# Mutations in a minibinder against a Phascolarctobacterium DUF1934 protein

Target, a DUF1934 domain-containing protein from Phascolarctobacterium: MEMKKVRIHVKSYEKNNNEKAAIETVSFGRMAEKNGKFYVFYDETEAVGMQGTKTTIKWNYDNVVIIRSGTVESRQEFAQGLECISVYKTPYITFGLKTNTEYLYVYCRDGIWNIELEYMLEIAGQEQSEMKIKITIEEDAHGH

Starting minibinder, 63 residues: MKKNAYIIKADISEKTYKKRYKRYQKIVEKESKKEGLSPEIIEKVTEFLMSSLSGYPADLPFN

The two are predicted to dock like this:
Amino acid sequence: MEMKKVRIHVKSYEKNNNEKAAIETVSFGRMAEKNGKFYVFYDETEAVGMQGTKTTIKWNYDNVVIIRSGTVESRQEFAQGLECISVYKTPYITFGLKTNTEYLYVYCRDGIWNIELEYMLEIAGQEQSEMKIKITIEEDAHGH
Amino acid sequence: MKKNAYIIKADISEKTYKKRYKRYQKIVEKESKKEGLSPEIIEKVTEFLMSSLSGYPADLPFN
């Protein structure tokens, strides 16, 4: 599987009750395409509080799966209208997660992949949060 | 210098951050009663939740 260097920009927004927060991050990793599915792989760092965790984002135009492995382990699947029940594992304890995908839009523009995602998140049966995430993946050419 | 991720922008008030941290911490405390986790480990797990689910690392976003 041939891979290219990419920059992954994530803009996330969380709302719970009247609480609002947004954060933007940039990660660097590698991207591959196989059988009409796209993959990015990158390591989480201490700067984002997840050292020792690897993140994989797997997608096509209708489905996105975010996989974390290592220190934190989780697998969350998103597709329009999909309810996903999953586990979130740490070295110490495991939580149940539930997500309901309200909106998913995947497109490629000028060679840049964009994933727009809105979902409700519930942790261990607690009150739900509204999540909005935009992921942009573009080639990170360092040839100059 | 090896860099895998950066926070470019954090648009969250200190009040909101503390409320979110406390909410996640309560979830962790409830789940940890069965396991008997130390306060230090509860803090680490709370930081994992803040980082991976909210995108906010535990280190000082409000310098």

The site combines a strand edge with a largely hydrophobic surface. The binder's strand pairs with the target backbone from A22 to F28, while its two helices cover target Y88, Y92, I93, F95 and I123. The first helix also meets polar target residues E14, N16 and E19, and the loop after the second lies against target A21, I23 and V48.

The structures and all effects on binding are a prediction model's presumably sensible estimates, and none is measured. Each design mutates the current lead, the best binder so far, beginning with the starting sequence.

## Design 1: F48→T/G55→V

Binder F48, in the second helix, rests against target T71, V72 and T90, while loop residue G55 only grazes target I23. Predicted affinity is about the same, and neither mutation is kept. T48 gives up the ring's contacts and hydrogen bonds to the backbone of target G49, while V55 reaches target S12, E14, A21 and I23. A gain at one position may offset a loss at the other.

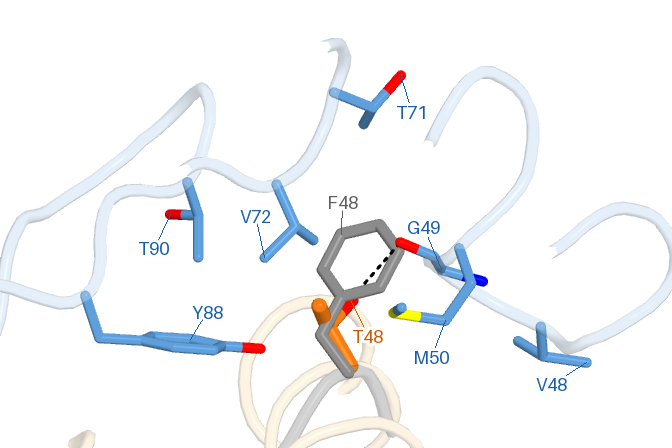
F48→T beside target G49, T71, V72 and T90, with the old side chain gray, the new one orange and target residues blue. Each close-up shows one of several predicted models, with close polar atoms joined by dashes; the text follows the consensus of the predictions, so the two can differ.

## Design 2: K3→L

K3, in the binder's N-terminal loop, makes glancing contact with target F28. The design ranks level with the current lead, which stays. Leucine settles against that ring, but binder S51 loses contacts with target V48 and M50, possibly cancelling any benefit.

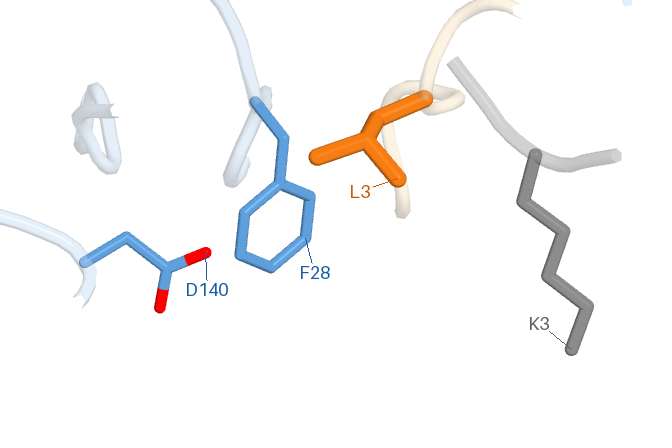
K3→L near target F28, with the old binder overlaid on the new pose.

## Design 3: K19→Q

Binder K19 lies against target E19 from the first helix. Glutamine leaves predicted binding essentially unchanged and is not adopted. It scarcely reaches the glutamate, suggesting that neither the contact nor the positive charge contributes much here.

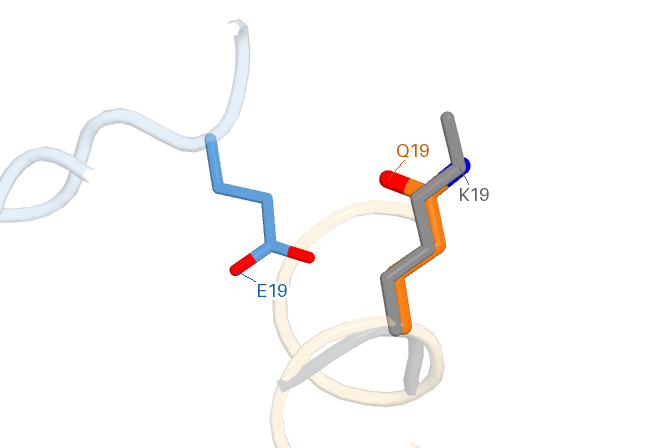
Binder K19→Q beside target E19.

## Design 4: D11→E

Binder D11 ends the strand with a backbone hydrogen bond to target A22. Predicted affinity holds steady, so aspartate stays. Glutamate preserves the bond, as expected of a main-chain interaction that depends little on side-chain length.

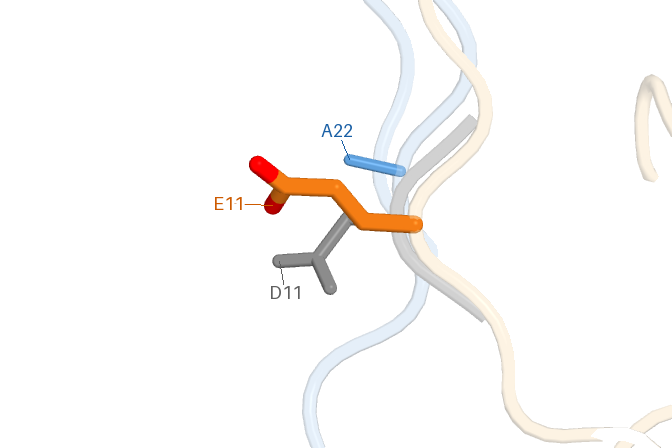
D11→E beside target A22.

## Design 5: R20→M/L37→P

Binder R20, in the first helix, forms a salt bridge with target E14 and hydrogen bonds to its backbone. L37, between the helices, touches target I93. The pair ranks about the same as the current lead and is set aside. M20 only brushes target E14 and A21, and P37 has no stable target contact. Either the lost interactions matter little or the mutations have opposing effects.

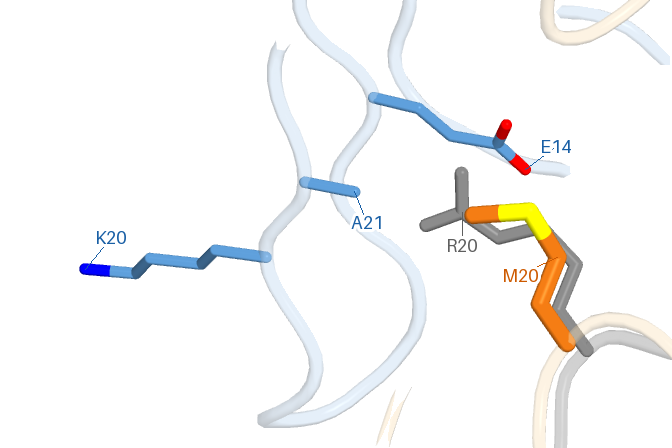
R20→M near target E14, K20 and A21.

## Design 6: Y56→F

Y56, in the binder's C-terminal loop, sits on target A21 and I23. Removing its hydroxyl is predicted to boost binding, and this design becomes the current lead. Phenylalanine keeps those neighbors and adds target A22, while binder A5 gains a backbone hydrogen bond to target T45 and binder A10 meets target I23. A wholly nonpolar ring probably suits this aliphatic patch better.

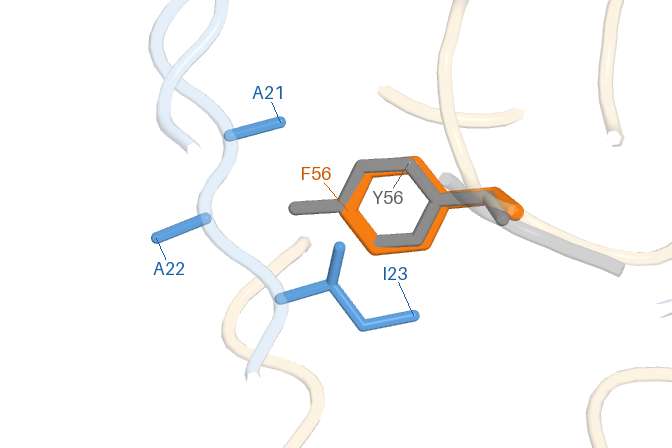
Y56→F against target A21, A22 and I23.

## Design 7: I7→V

Binder I7 projects from the strand onto target I23. Shortening it makes no appreciable difference to predicted affinity, and isoleucine is retained. Valine reaches the same residue and, being also β-branched, probably fits the strand equally well.

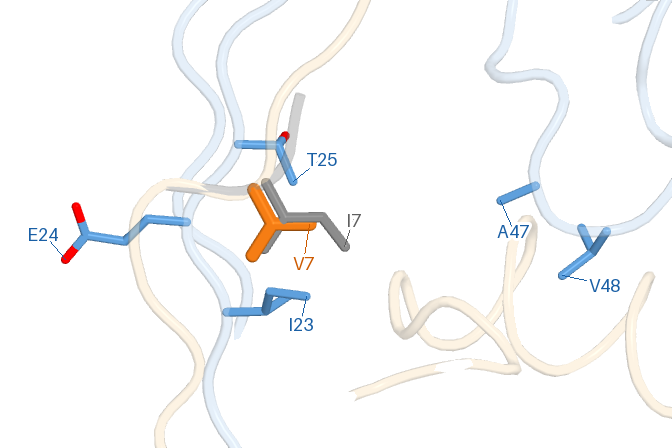
I7→V near target I23, T25 and V48.

## Design 8: K30→L/P57→W

Binder K30, in the first helix, just reaches target Q126, and loop residue P57 leans on target V48. Together the mutations are predicted to diminish binding and are dropped. L30 finds no lasting partner, while W57 lies across target I23, T25, T45 and A47. The recently gained contacts of binder A5 and A10 disappear, so the indole may crowd the strand, although its effect is not isolated.

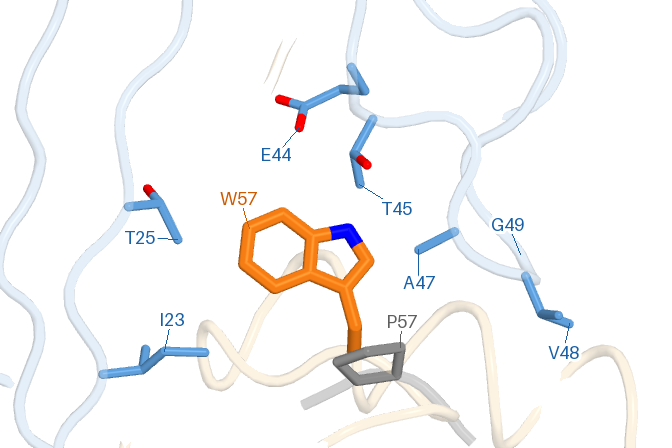
P57→W among target I23, T25, T45, A47 and V48.

## Design 9: A10→G/L49→N

Binder A10 touches target I23 from the strand, and L49 sits against target Y88 and F95 from the second helix. This design ranks far worse and is discarded. Its placement on the target is too uncertain to assign contacts. Asparagine could be costly against an aromatic surface, and glycine could loosen the strand, so either or both may be responsible.

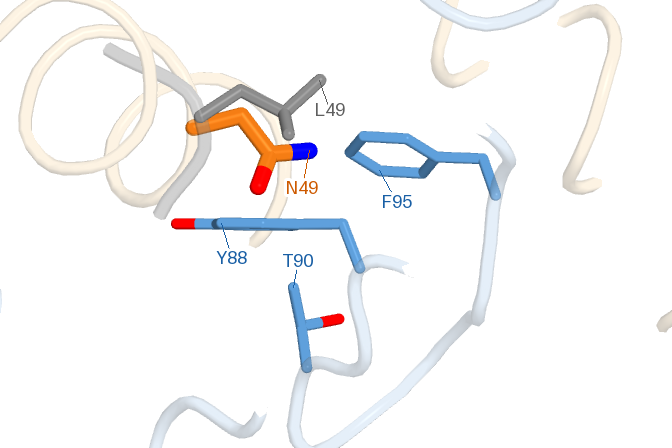
L49→N with target Y88, T90 and F95.

## Design 10: F56→R

Binder F56 covers target A21, A22 and I23. Predicted affinity is lower with arginine, so phenylalanine remains. R56 keeps only marginal contact with target I23, and binder A5, I8 and A10 lose interactions along the strand. A flexible, charged side chain seems a poor substitute for a ring on this nonpolar patch.

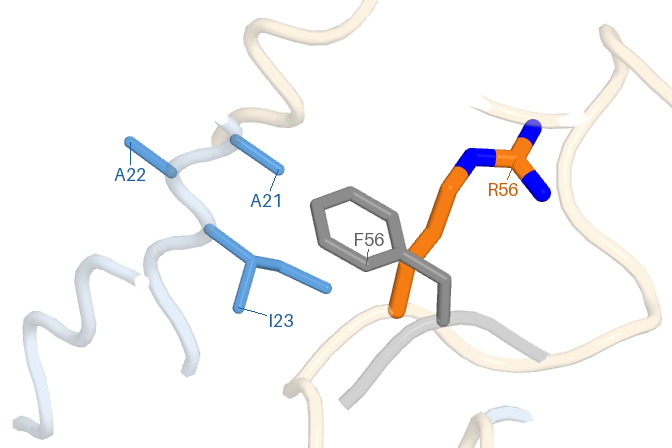
F56→R beside target A21, A22 and I23.

## Design 11: R23→S/I27→A

In the first helix, binder R23 forms a salt bridge with target E14 and also meets target N16 and S129. Binder I27 touches target F95, I123 and Q126. The ranking hardly moves, and the current lead stands. S23 hydrogen bonds to target Q128, and A27 still reaches target I123 and Q126. New contacts elsewhere, including a backbone hydrogen bond between binder I12 and target A22, may compensate for the losses.

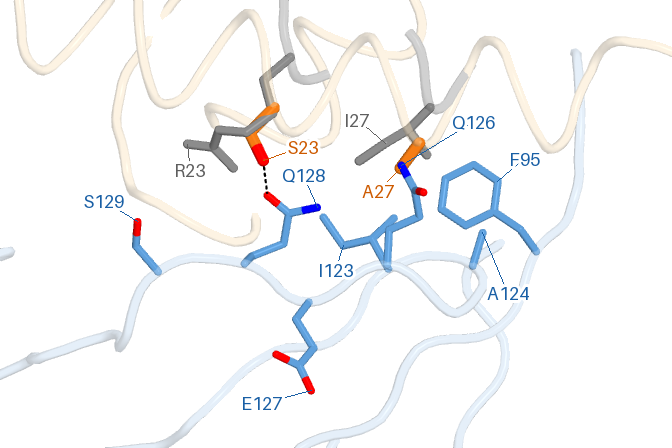
R23→S/I27→A near target F95, I123, Q126, Q128 and S129.

## Design 12: R20→M

Binder R20, which engages both the carboxylate and the backbone of target E14, is now mutated alone in the F56 background. Predicted affinity is far higher, making this the current lead. Methionine merely skims target E14 and A21, and binder R23 gains a hydrogen bond to target N16, while some second-helix contacts are lost. These changes do not explain so large a gain. L37→P may have masked a benefit in design 5, though that design also had tyrosine at 56.

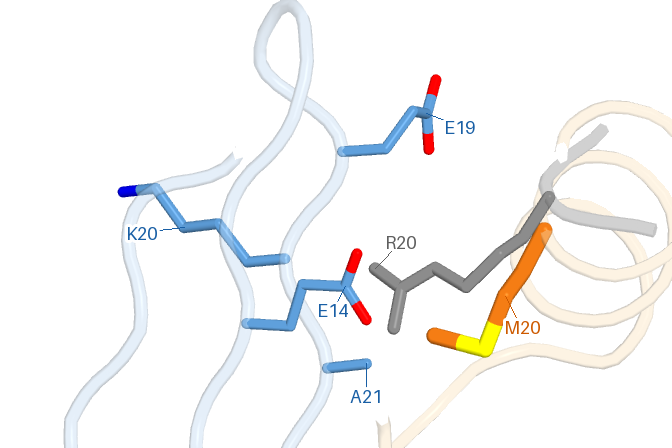
R20→M near target E14, E19 and A21.

## Design 13: K9→G/F56→W

Binder K9 pairs through its backbone with target E24, and F56 lies over target A21, A22 and I23. The combination is predicted to diminish binding sharply and is not carried forward. Both new residues keep those contacts, but binder A10 leaves target I23 and binder R23 loses its hydrogen bond to target N16. An oversized ring or a more flexible strand could be the cause.

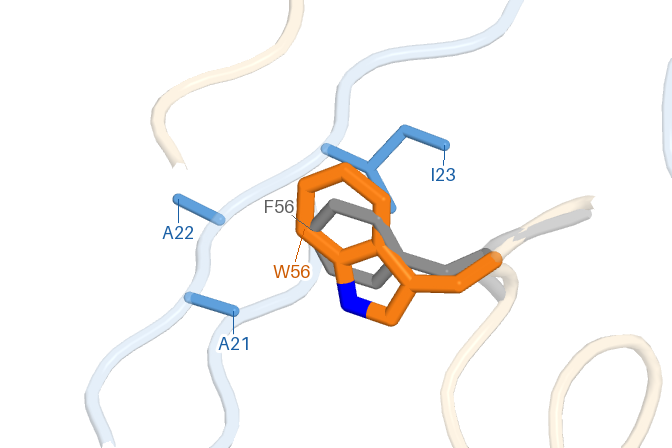
F56→W against target A21, A22 and I23.

## Design 14: S52→T/L53→Q

Late in the second helix, binder S52 touches target M50 and hydrogen bonds to target Y88 and, through its backbone, R68. Binder L53 contacts target L97, L121 and I123. The design ranks better, and both mutations join the current lead.

T52 preserves serine's interactions and adds packing against target R68. Q53 stays beside target L121 and exchanges the other hydrophobic contacts for a hydrogen bond to target Q76. The added methyl may fill space and the amide may satisfy a polar partner, but their contributions cannot be separated.

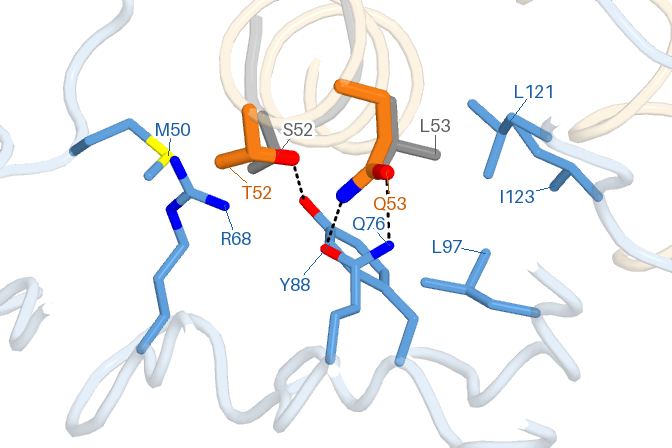
S52→T/L53→Q among target M50, R68, Q76, Y88 and L121.

## Design 15: Q53→L/G55→P

Binder Q53 hydrogen bonds to target Q76, while G55 sits at the fringe of target I23. With these mutations predicted affinity is lower, and the current lead is unchanged. L53 contacts target Y88, L97 and I123, and P55 meets target S12 and I23. Losing the glutamine's hydrogen bond is a plausible cause, but so is proline's restriction of the loop backbone.

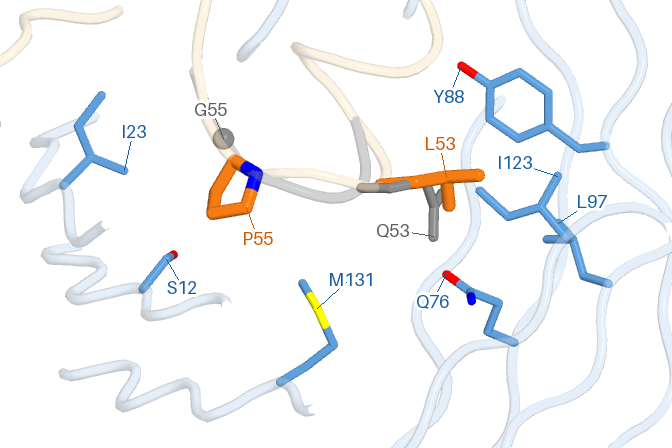
Q53→L/G55→P near target S12, I23, Q76, Y88, L97 and I123.

## Design 16: K9→G

Binder K9, the backbone partner of target E24, is this time changed by itself. The design ranks alongside the current lead, and lysine is kept. Glycine maintains the pairing, although binder A10 again leaves target I23. This points to F56→W as the likelier liability in design 13, with the caveat that the backgrounds differ.

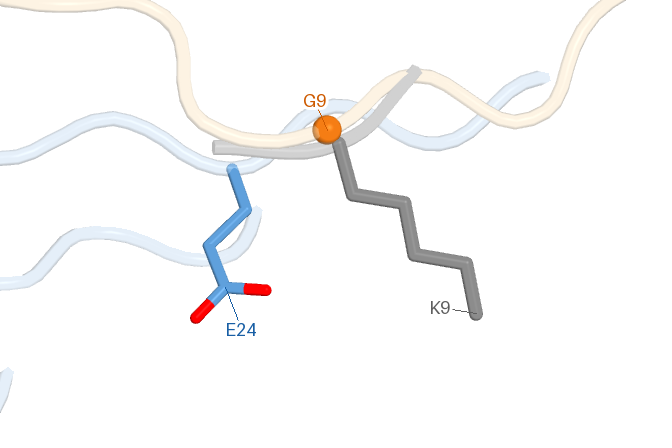
K9→G opposite target E24.

## Design 17: I7→V

Binder I7 still rests on target I23, now in a binder carrying M20, T52 and Q53. Valine is predicted neither to boost nor to diminish binding and is not adopted. The contact persists, as in design 7, so isoleucine's extra carbon appears dispensable.

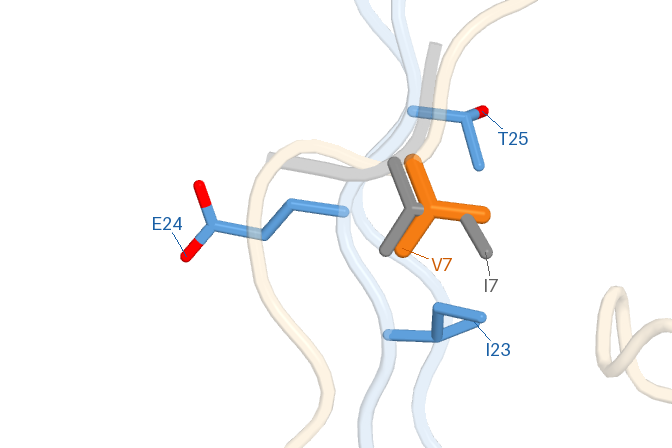
I7→V beside target I23, E24 and T25.

## R20→M/S52→T/L53→Q/Y56→F

The best binder overall is design 14, which ranks far better than the start and has a confidently predicted interface.

Final sequence: MKKNAYIIKADISEKTYKKMYKRYQKIVEKESKKEGLSPEIIEKVTEFLMSTQSGFPADLPFN

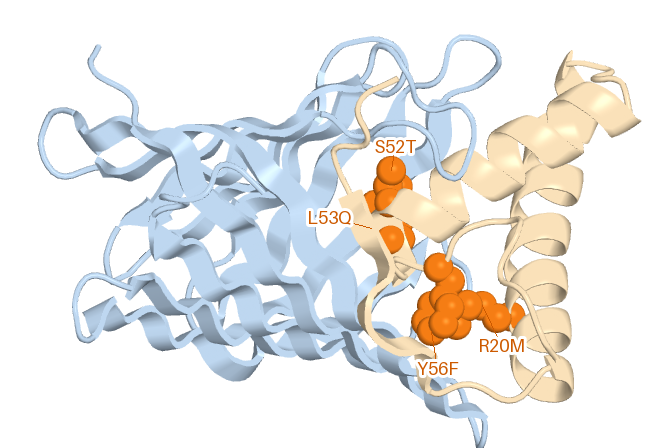
The final complex, with the target pale blue, the binder pale orange and the side chains of R20→M/S52→T/L53→Q/Y56→F as orange spheres.

The predictions favor a binder that pairs a strand with target A22 to F28 and lays hydrophobic helix residues, here V28, V45, F48 and L49, over the surface around target Y88 and F95. The pairing relies on the backbone, and the strand tolerates valine at 7, glycine at 9 or glutamate at 11 individually.

At binder position 56, phenylalanine is preferred to tyrosine or arginine against target A21 and I23. At 20, methionine is strongly preferred to arginine despite the lost salt bridge. Threonine at 52 and glutamine at 53 are favored as a pair, offering hydrogen bonds to target Y88 and Q76 within otherwise largely nonpolar surroundings.

The predictions argue against arginine and probably tryptophan at 56, and against A10→G/L49→N, K30→L/P57→W and Q53→L/G55→P, each tested only as a pair. They favor a modestly sized nonpolar ring in the loop and matched polar groups at the end of the second helix over simply adding hydrophobic bulk.